# Mutating a nanobody against an Arm DNA-binding domain

The target is an Arm DNA-binding domain-containing protein from Sphingomonadaceae, possibly just one domain of it: MVLTDTAIRNAKPADKPYKVTDSQGLYLLVNPRGSKLWRIKYRIDGVERKLSLGAYPEITLAEARAARDVKRRSKGTPDRRRRGTPFSDNMMLVC

The starting binder is a nanobody: QVQLQESGGGLVQPGGSLRLSCAASGTGSLSSNVGWYRQAPGKERELVASIIRNRIPIYAESVEGRFTISRDNVKNTLYLQMNSLKPEDTAMYYCRDYGSGSWGQGTQVTVSS

Backbone model:
Amino acid sequence: MVLTDTAIRNAKPADKPYKVTDSQGLYLLVNPRGSKLWRIKYRIDGVERKLSLGAYPEITLAEARAARDVKRRSKGTPDRRRRGTPFSDNMMLVC
Amino acid sequence: QVQLQESGGGLVQPGGSLRLSCAASGTGSLSSNVGWYRQAPGKERELVASIIRNRIPIYAESVEGRFTISRDNVKNTLYLQMNSLKPEDTAMYYCRDYGSGSWGQGTQVTVSS
């Protein structure tokens, strides 16, 4: 399911935090007190990691998507050149 | 290409604070997409915080609320303010410029009681 600004504005607080999912790891966390926080979920070597962005609407849907896309592209495979210390495998290439 | 040099690491007690700096030099400025990574002994390097498109901060969940990433484009420098430090924050901290793919050499942060 792909988010719209209308869907975000209409997401009402509930008794417990809940997620409203966009795509490619981006989701909005809706807290009981009404805050709407952007998160990016991704995996490195089978381990799930979570990143926090700012809150909606200070961080717009378009900006959250842009940050997700940059993060995806920047994960890259570690440079294994003979001239330097190799980086960890958790830095994978992003298509 | 951009050359990156970290500084500001050190030994600090739990609950303490440190401010890391990453000075950029060479033929270009820091790109709009930059970040901090860390690597503890025996562990894989992990993202700590990034600034995307000069504006959008991203934090690892483990440091949210304690660390603040910022940049000064006039000084061509990236910062990481680390508050409420914990022993699990002990690591070598690296600056990265995503545009150029450059890494700094790292600065050690040790949090020990």

The target site combines a helical face (E63, A66, A67, V70, K71), strand residues including K50 to L53, and loop residues including E58, I59 and S74. Numbering runs sequentially along each chain, without an antibody scheme.

All structures and binding changes here are computed, not measured in a lab. Each step mutates the working design, the best binder so far, and is compared with it.

## Step 1

Q: CDR2 residue I56 packs against target L53, I59, E63 and A67. What does I to T at position 56 do?

A: Binding is predicted to weaken greatly, and no reliable pose emerges. Threonine is smaller and polar, so it probably suits this largely nonpolar patch poorly.

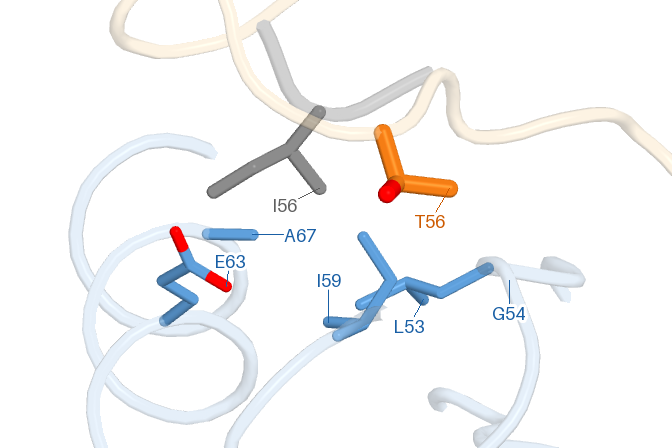
I to T at 56, overlaid on the earlier pose near target L53, I59 and E63, with the old side chain gray, the new orange and the target blue. These views use one predicted model apiece and draw its polar contacts as dashes; the text counts only contacts that most of the models share.

## Step 2

Q: In CDR2, R53 rests on target A66. What about R to K at position 53 with I to A at position 56?

A: The result is a large predicted loss, with no trustworthy pose. Lysine keeps the charge, so alanine's lost packing is the likelier cause, though neither mutation is isolated.

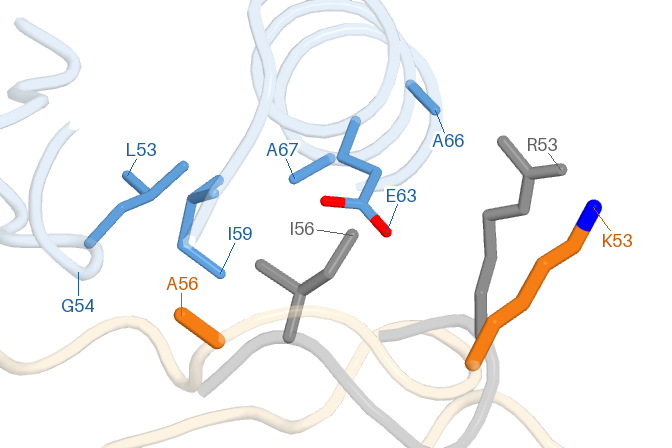
R to K at 53 and I to A at 56, overlaid on the earlier pose near target I59, E63 and A66.

## Step 3

Q: CDR2 residue I58 lies against target L51 and L53. How does I to T at position 58 fare?

A: Predicted binding is essentially unchanged, so the working design stays. The pose shifts, and threonine keeps only the L53 contact. This position seems more forgiving than 56.

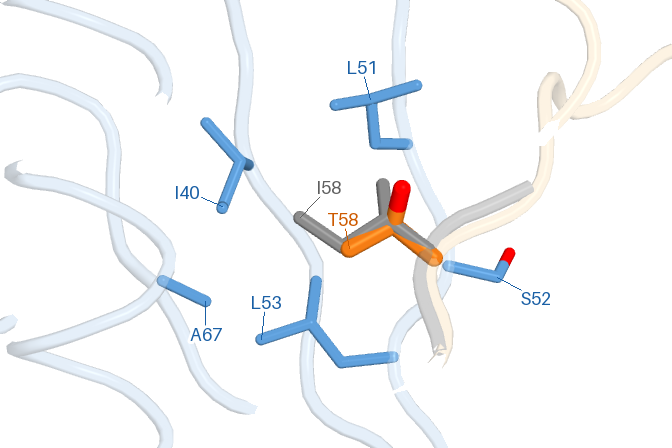
I to T at 58, beside target L51 and L53.

## Step 4

Q: CDR2 residue I52 covers target A67 and V70. What follows from I to V at position 52 with I to Y at position 58, beside the target's leucines?

A: The pair is predicted to bind more weakly. In a shifted pose, valine keeps both contacts, tyrosine adds target A67 and K71, and binder Y37 hydrogen-bonds to the backbone of target S74. These added contacts leave the loss unexplained.

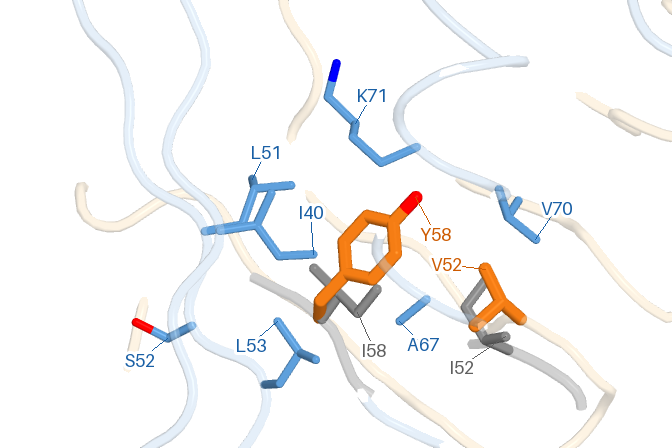
I to V at 52 and I to Y at 58, near target L51, L53, A67 and V70.

## Step 5

Q: CDR1 residue N33 touches target V70. CDR2 residue R55 forms a salt bridge with target E63 and a hydrogen bond to the E58 backbone. What about N to S at position 33 with R to W at position 55?

A: Together they are predicted to weaken binding, and the pose is uncertain. Tryptophan cannot form the salt bridge, but serine may also contribute.

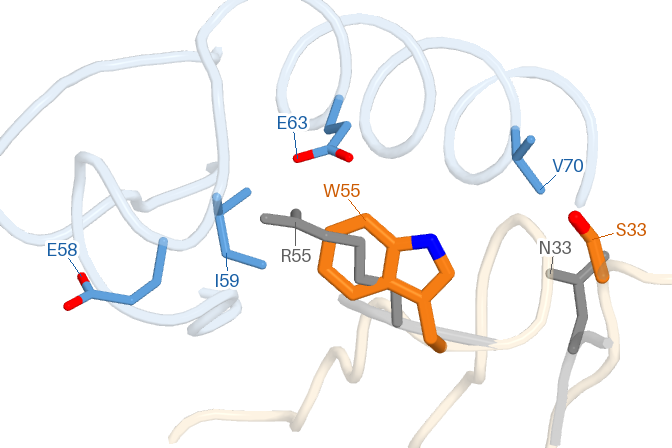
N to S at 33 and R to W at 55, near target E58, E63 and V70.

## Step 6

Q: What does R to Y at position 55 do alone, replacing the partner of target E58 and E63?

A: It is predicted to bind far more weakly, with no dependable pose. Tyrosine can hydrogen-bond but lacks the positive charge that this acidic spot probably needs.

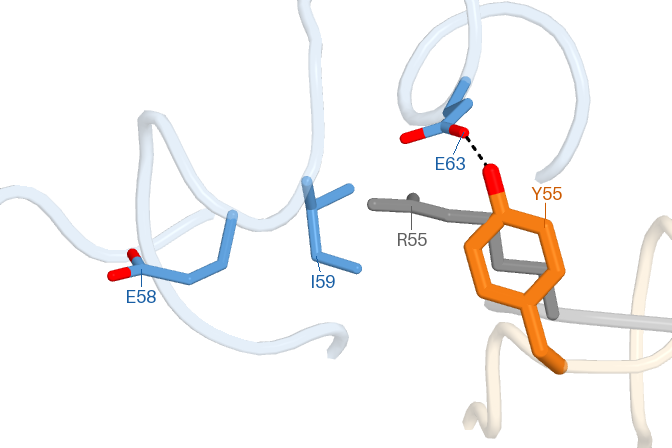
R to Y at 55, near target E58 and E63.

## Step 7

Q: CDR2 residue Y59 hydrogen-bonds to target S52, backbone to backbone. What comes of Y to M at position 59?

A: This is a predicted gain and becomes the working design. The backbone bond persists, while the pose shifts and binder E64 stops packing on S52. The contacts offer no clear reason for the gain.

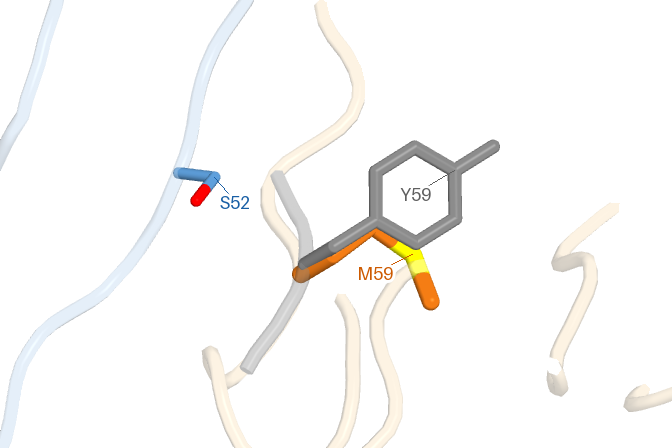
Y to M at 59, beside target S52.

## Step 8

Q: R55 still pairs with target E63. How does R to N at position 55 compare?

A: Predicted binding weakens. Asparagine only grazes E63, and the shifted pose separates binder L47 from target K71. Polarity alone apparently cannot replace arginine's reach and charge.

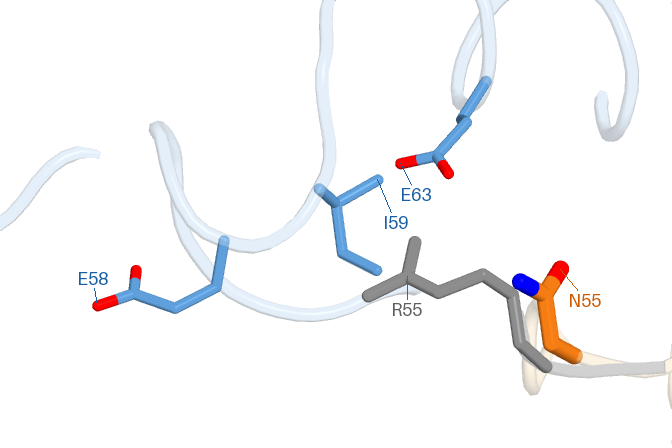
R to N at 55, near target E58 and E63.

## Step 9

Q: I52 packs on target A67 and V70, and I58 now on L51, L53 and A67. What about I to A at position 52 with I to Y at position 58?

A: A large loss is predicted, and the binder finds no convincing pose. Step 4 paired this tyrosine with valine and lost less, hinting that 52 needs some bulk, although the working design has since changed.

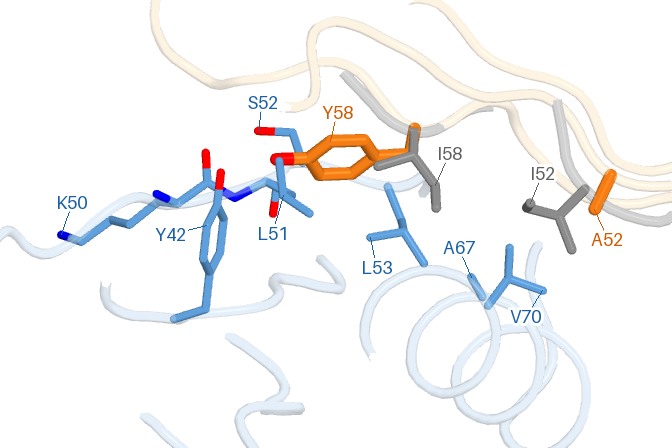
I to A at 52 and I to Y at 58, overlaid on the earlier pose near target L51, L53, A67 and V70.

## Step 10

Q: N33 now only brushes target V70. Does N to A at position 33 matter?

A: It is predicted to weaken binding. Alanine makes no lasting target contact. As the pose shifts, binder R96 meets target M92, while binder L47 and Y98 leave target K71 and S74. Asparagine may help position the binder.

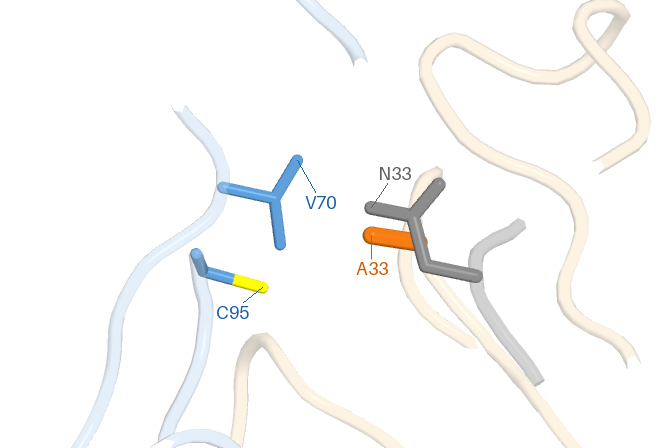
N to A at 33, near target V70 and C95.

## Step 11

Q: I52 covers target A67 and V70, and R55 pairs with target E63. What happens with I to R at position 52 and R to I at position 55?

A: The swap is predicted to bind much more weakly, without a credible pose. It puts charge by a nonpolar surface and a hydrocarbon by an acid, and either could be responsible.

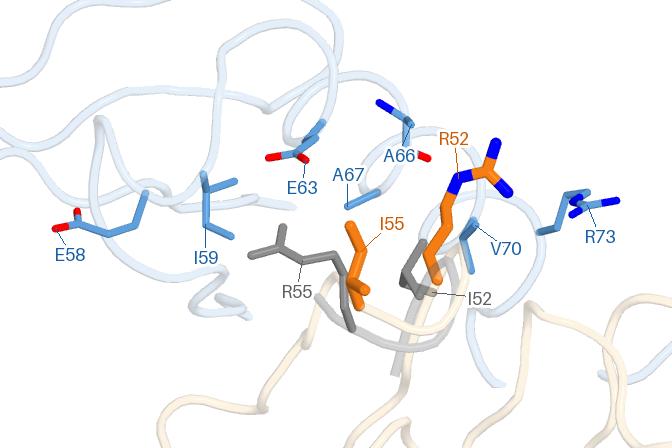
I to R at 52 and R to I at 55, near target E63, A67 and V70.

## Step 12

Q: CDR2 residue P57 skims target S52 and L53, and CDR3 residue G101 has no stable contact. What about P to K at position 57 with G to R at position 101?

A: The pair is predicted to bind more tightly, and both mutations join the working design. The pose shifts, lysine skims the same residues, and arginine grazes target T77. Such faint contacts neither explain the gain nor single out a mutation.

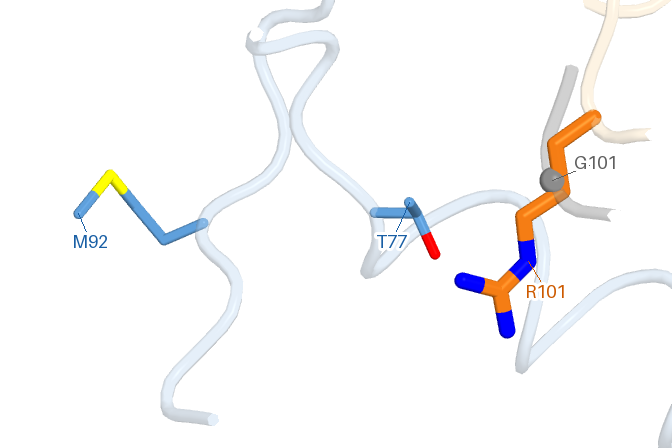
G to R at 101, near target T77 and M92.

## Step 13

Q: N33 remains at the edge of target V70. What does N to D at position 33 change?

A: Predicted binding holds level, and the mutation is not kept. Aspartate also brushes V70, and binder I58 packs on target L53 in the shifted pose. Sharing asparagine's shape and polarity may be enough.

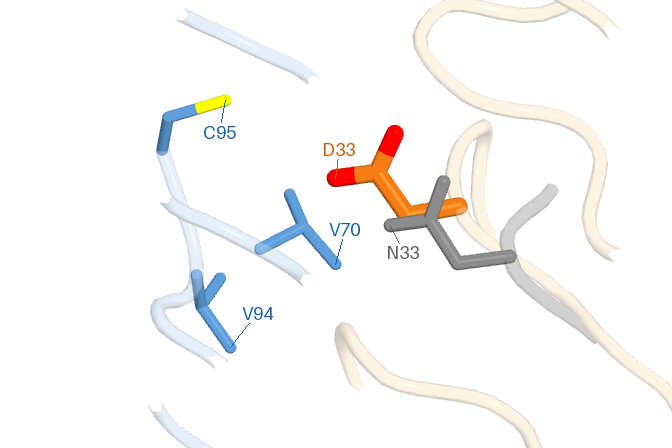
N to D at 33, near target V70, V94 and C95.

## Step 14

Q: And N to I at position 33, replacing that same light contact with target V70?

A: The predicted loss is large. The pose shifts: isoleucine meets target M91, binder Y37 meets target S74, and binder I52 leaves V70. With steps 10 and 13, this suggests that 33 prefers a compact polar group.

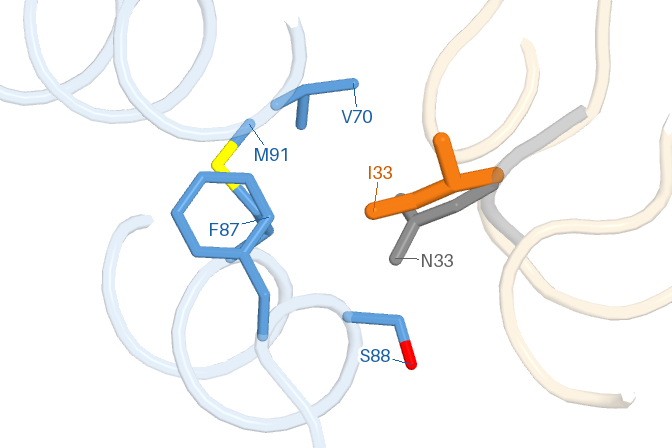
N to I at 33, with the old binder overlaid on the new pose, near target V70 and M91.

## Step 15

Q: M59 holds the backbone bond to target S52. How does M to L at position 59 fare?

A: Binding is predicted to stay about the same, so methionine remains. The pose shifts but the bond survives, as it can when only main-chain atoms are involved.

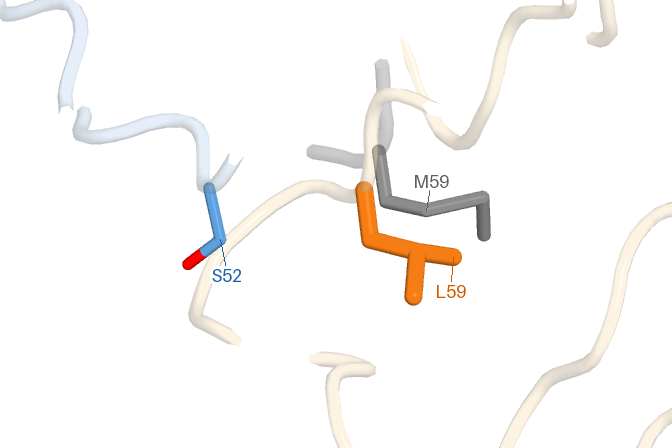
M to L at 59, beside target S52.

## Step 16

Q: I52 still rests on target A67 and V70. What follows from I to W at position 52?

A: This is a predicted loss. Tryptophan contacts target A66 and A67, giving up V70. In the shifted pose, binder E64 gains a salt bridge with target R39, but binder Y98 leaves target V70 and S74. The ring is probably too bulky here.

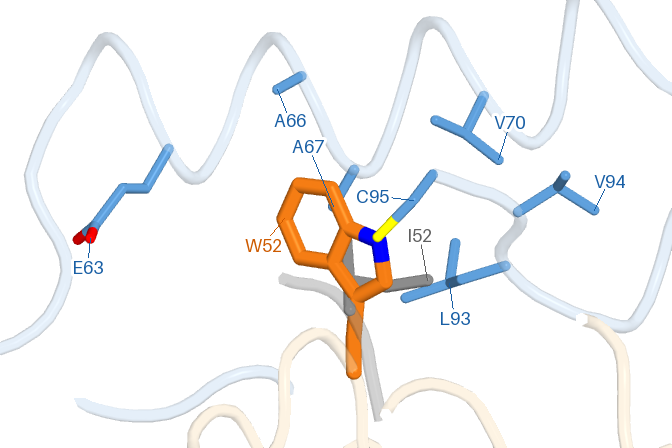
I to W at 52, near target A66, A67 and V70.

## Step 17

Q: I58 currently touches target L51 and A67. What does I to M at position 58 do?

A: It is predicted to strengthen binding and enters the working design. With the pose shifted, methionine packs on target L53, A67 and K71. Its flexible, unbranched chain may fit better between strand and helix.

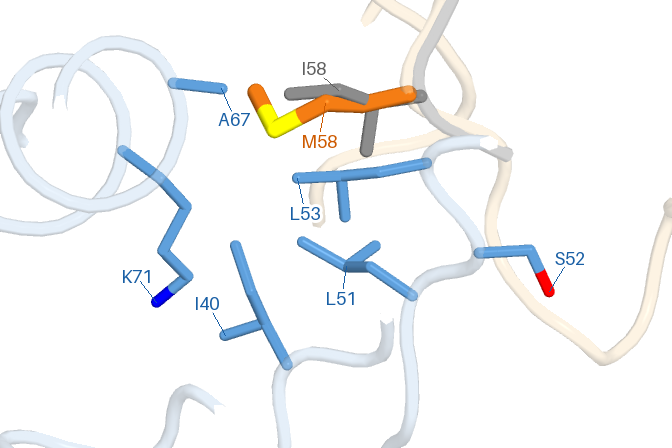
I to M at 58, near target L51, L53, A67 and K71.

## Step 18

Q: R53 lightly touches target E63 and A66, while I56 packs on target I59 and E63. What about R to I at position 53 with I to Q at position 56?

A: Predicted binding is far weaker, and the pose is unresolved. A polar residue at 56 echoes step 1, though removing the charge at 53 could also matter.

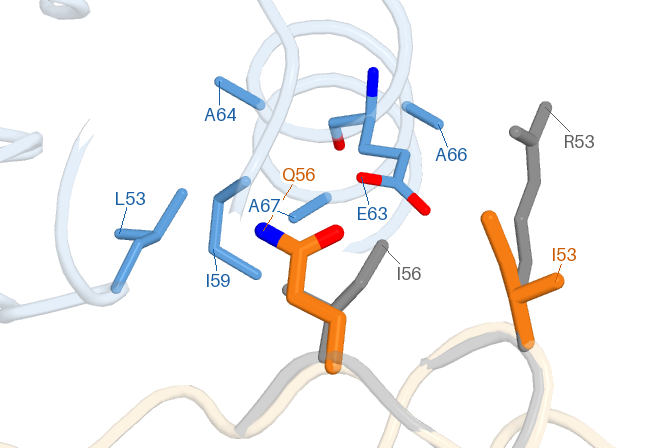
R to I at 53 and I to Q at 56, overlaid on the earlier pose near target I59, E63 and A66.

## What this target wants

The best design comes from step 17 and carries Y to M at 59, P to K at 57, G to R at 101 and I to M at 58. It is predicted to bind much more tightly than the start, with a confidently modelled interface.

Its sequence is: QVQLQESGGGLVQPGGSLRLSCAASGTGSLSSNVGWYRQAPGKERELVASIIRNRIKMMAESVEGRFTISRDNVKNTLYLQMNSLKPEDTAMYYCRDYGSRSWGQGTQVTVSS

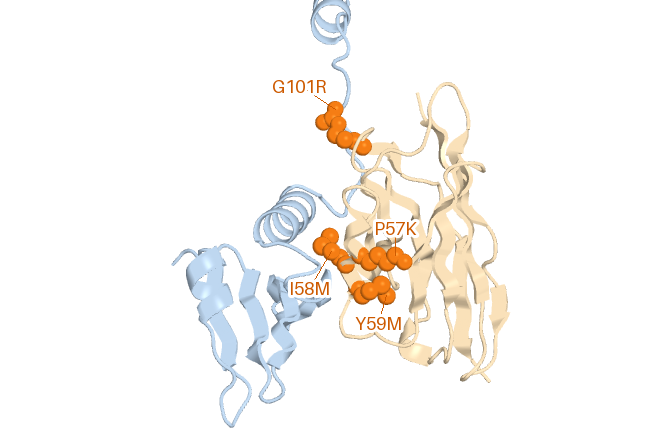
The final complex, with the target pale blue, the binder pale orange and the mutated side chains as orange spheres.

CDR2 carries the core of the interface. The predictions favor arginine at binder position 55 for target E63 and the E58 backbone, and nonpolar side chains nearby: isoleucine at 52 on target A67 and V70, isoleucine at 56 on target I59, and methionine at 58 between strand and helix. Methionine or leucine suits 59, whose backbone pairs with target S52. Asparagine or aspartate suits 33, and K57 and R101 are supported only as a pair.

Around this core, binder E46, L47, E61 and E64 meet the target's R49 to S52 strand, and binder Y98 rests on target V70 and S74, though none of these positions is varied.

The predictions argue against removing the charge at 55, making 56 small or polar, placing tryptophan at 52, or using alanine or isoleucine at 33.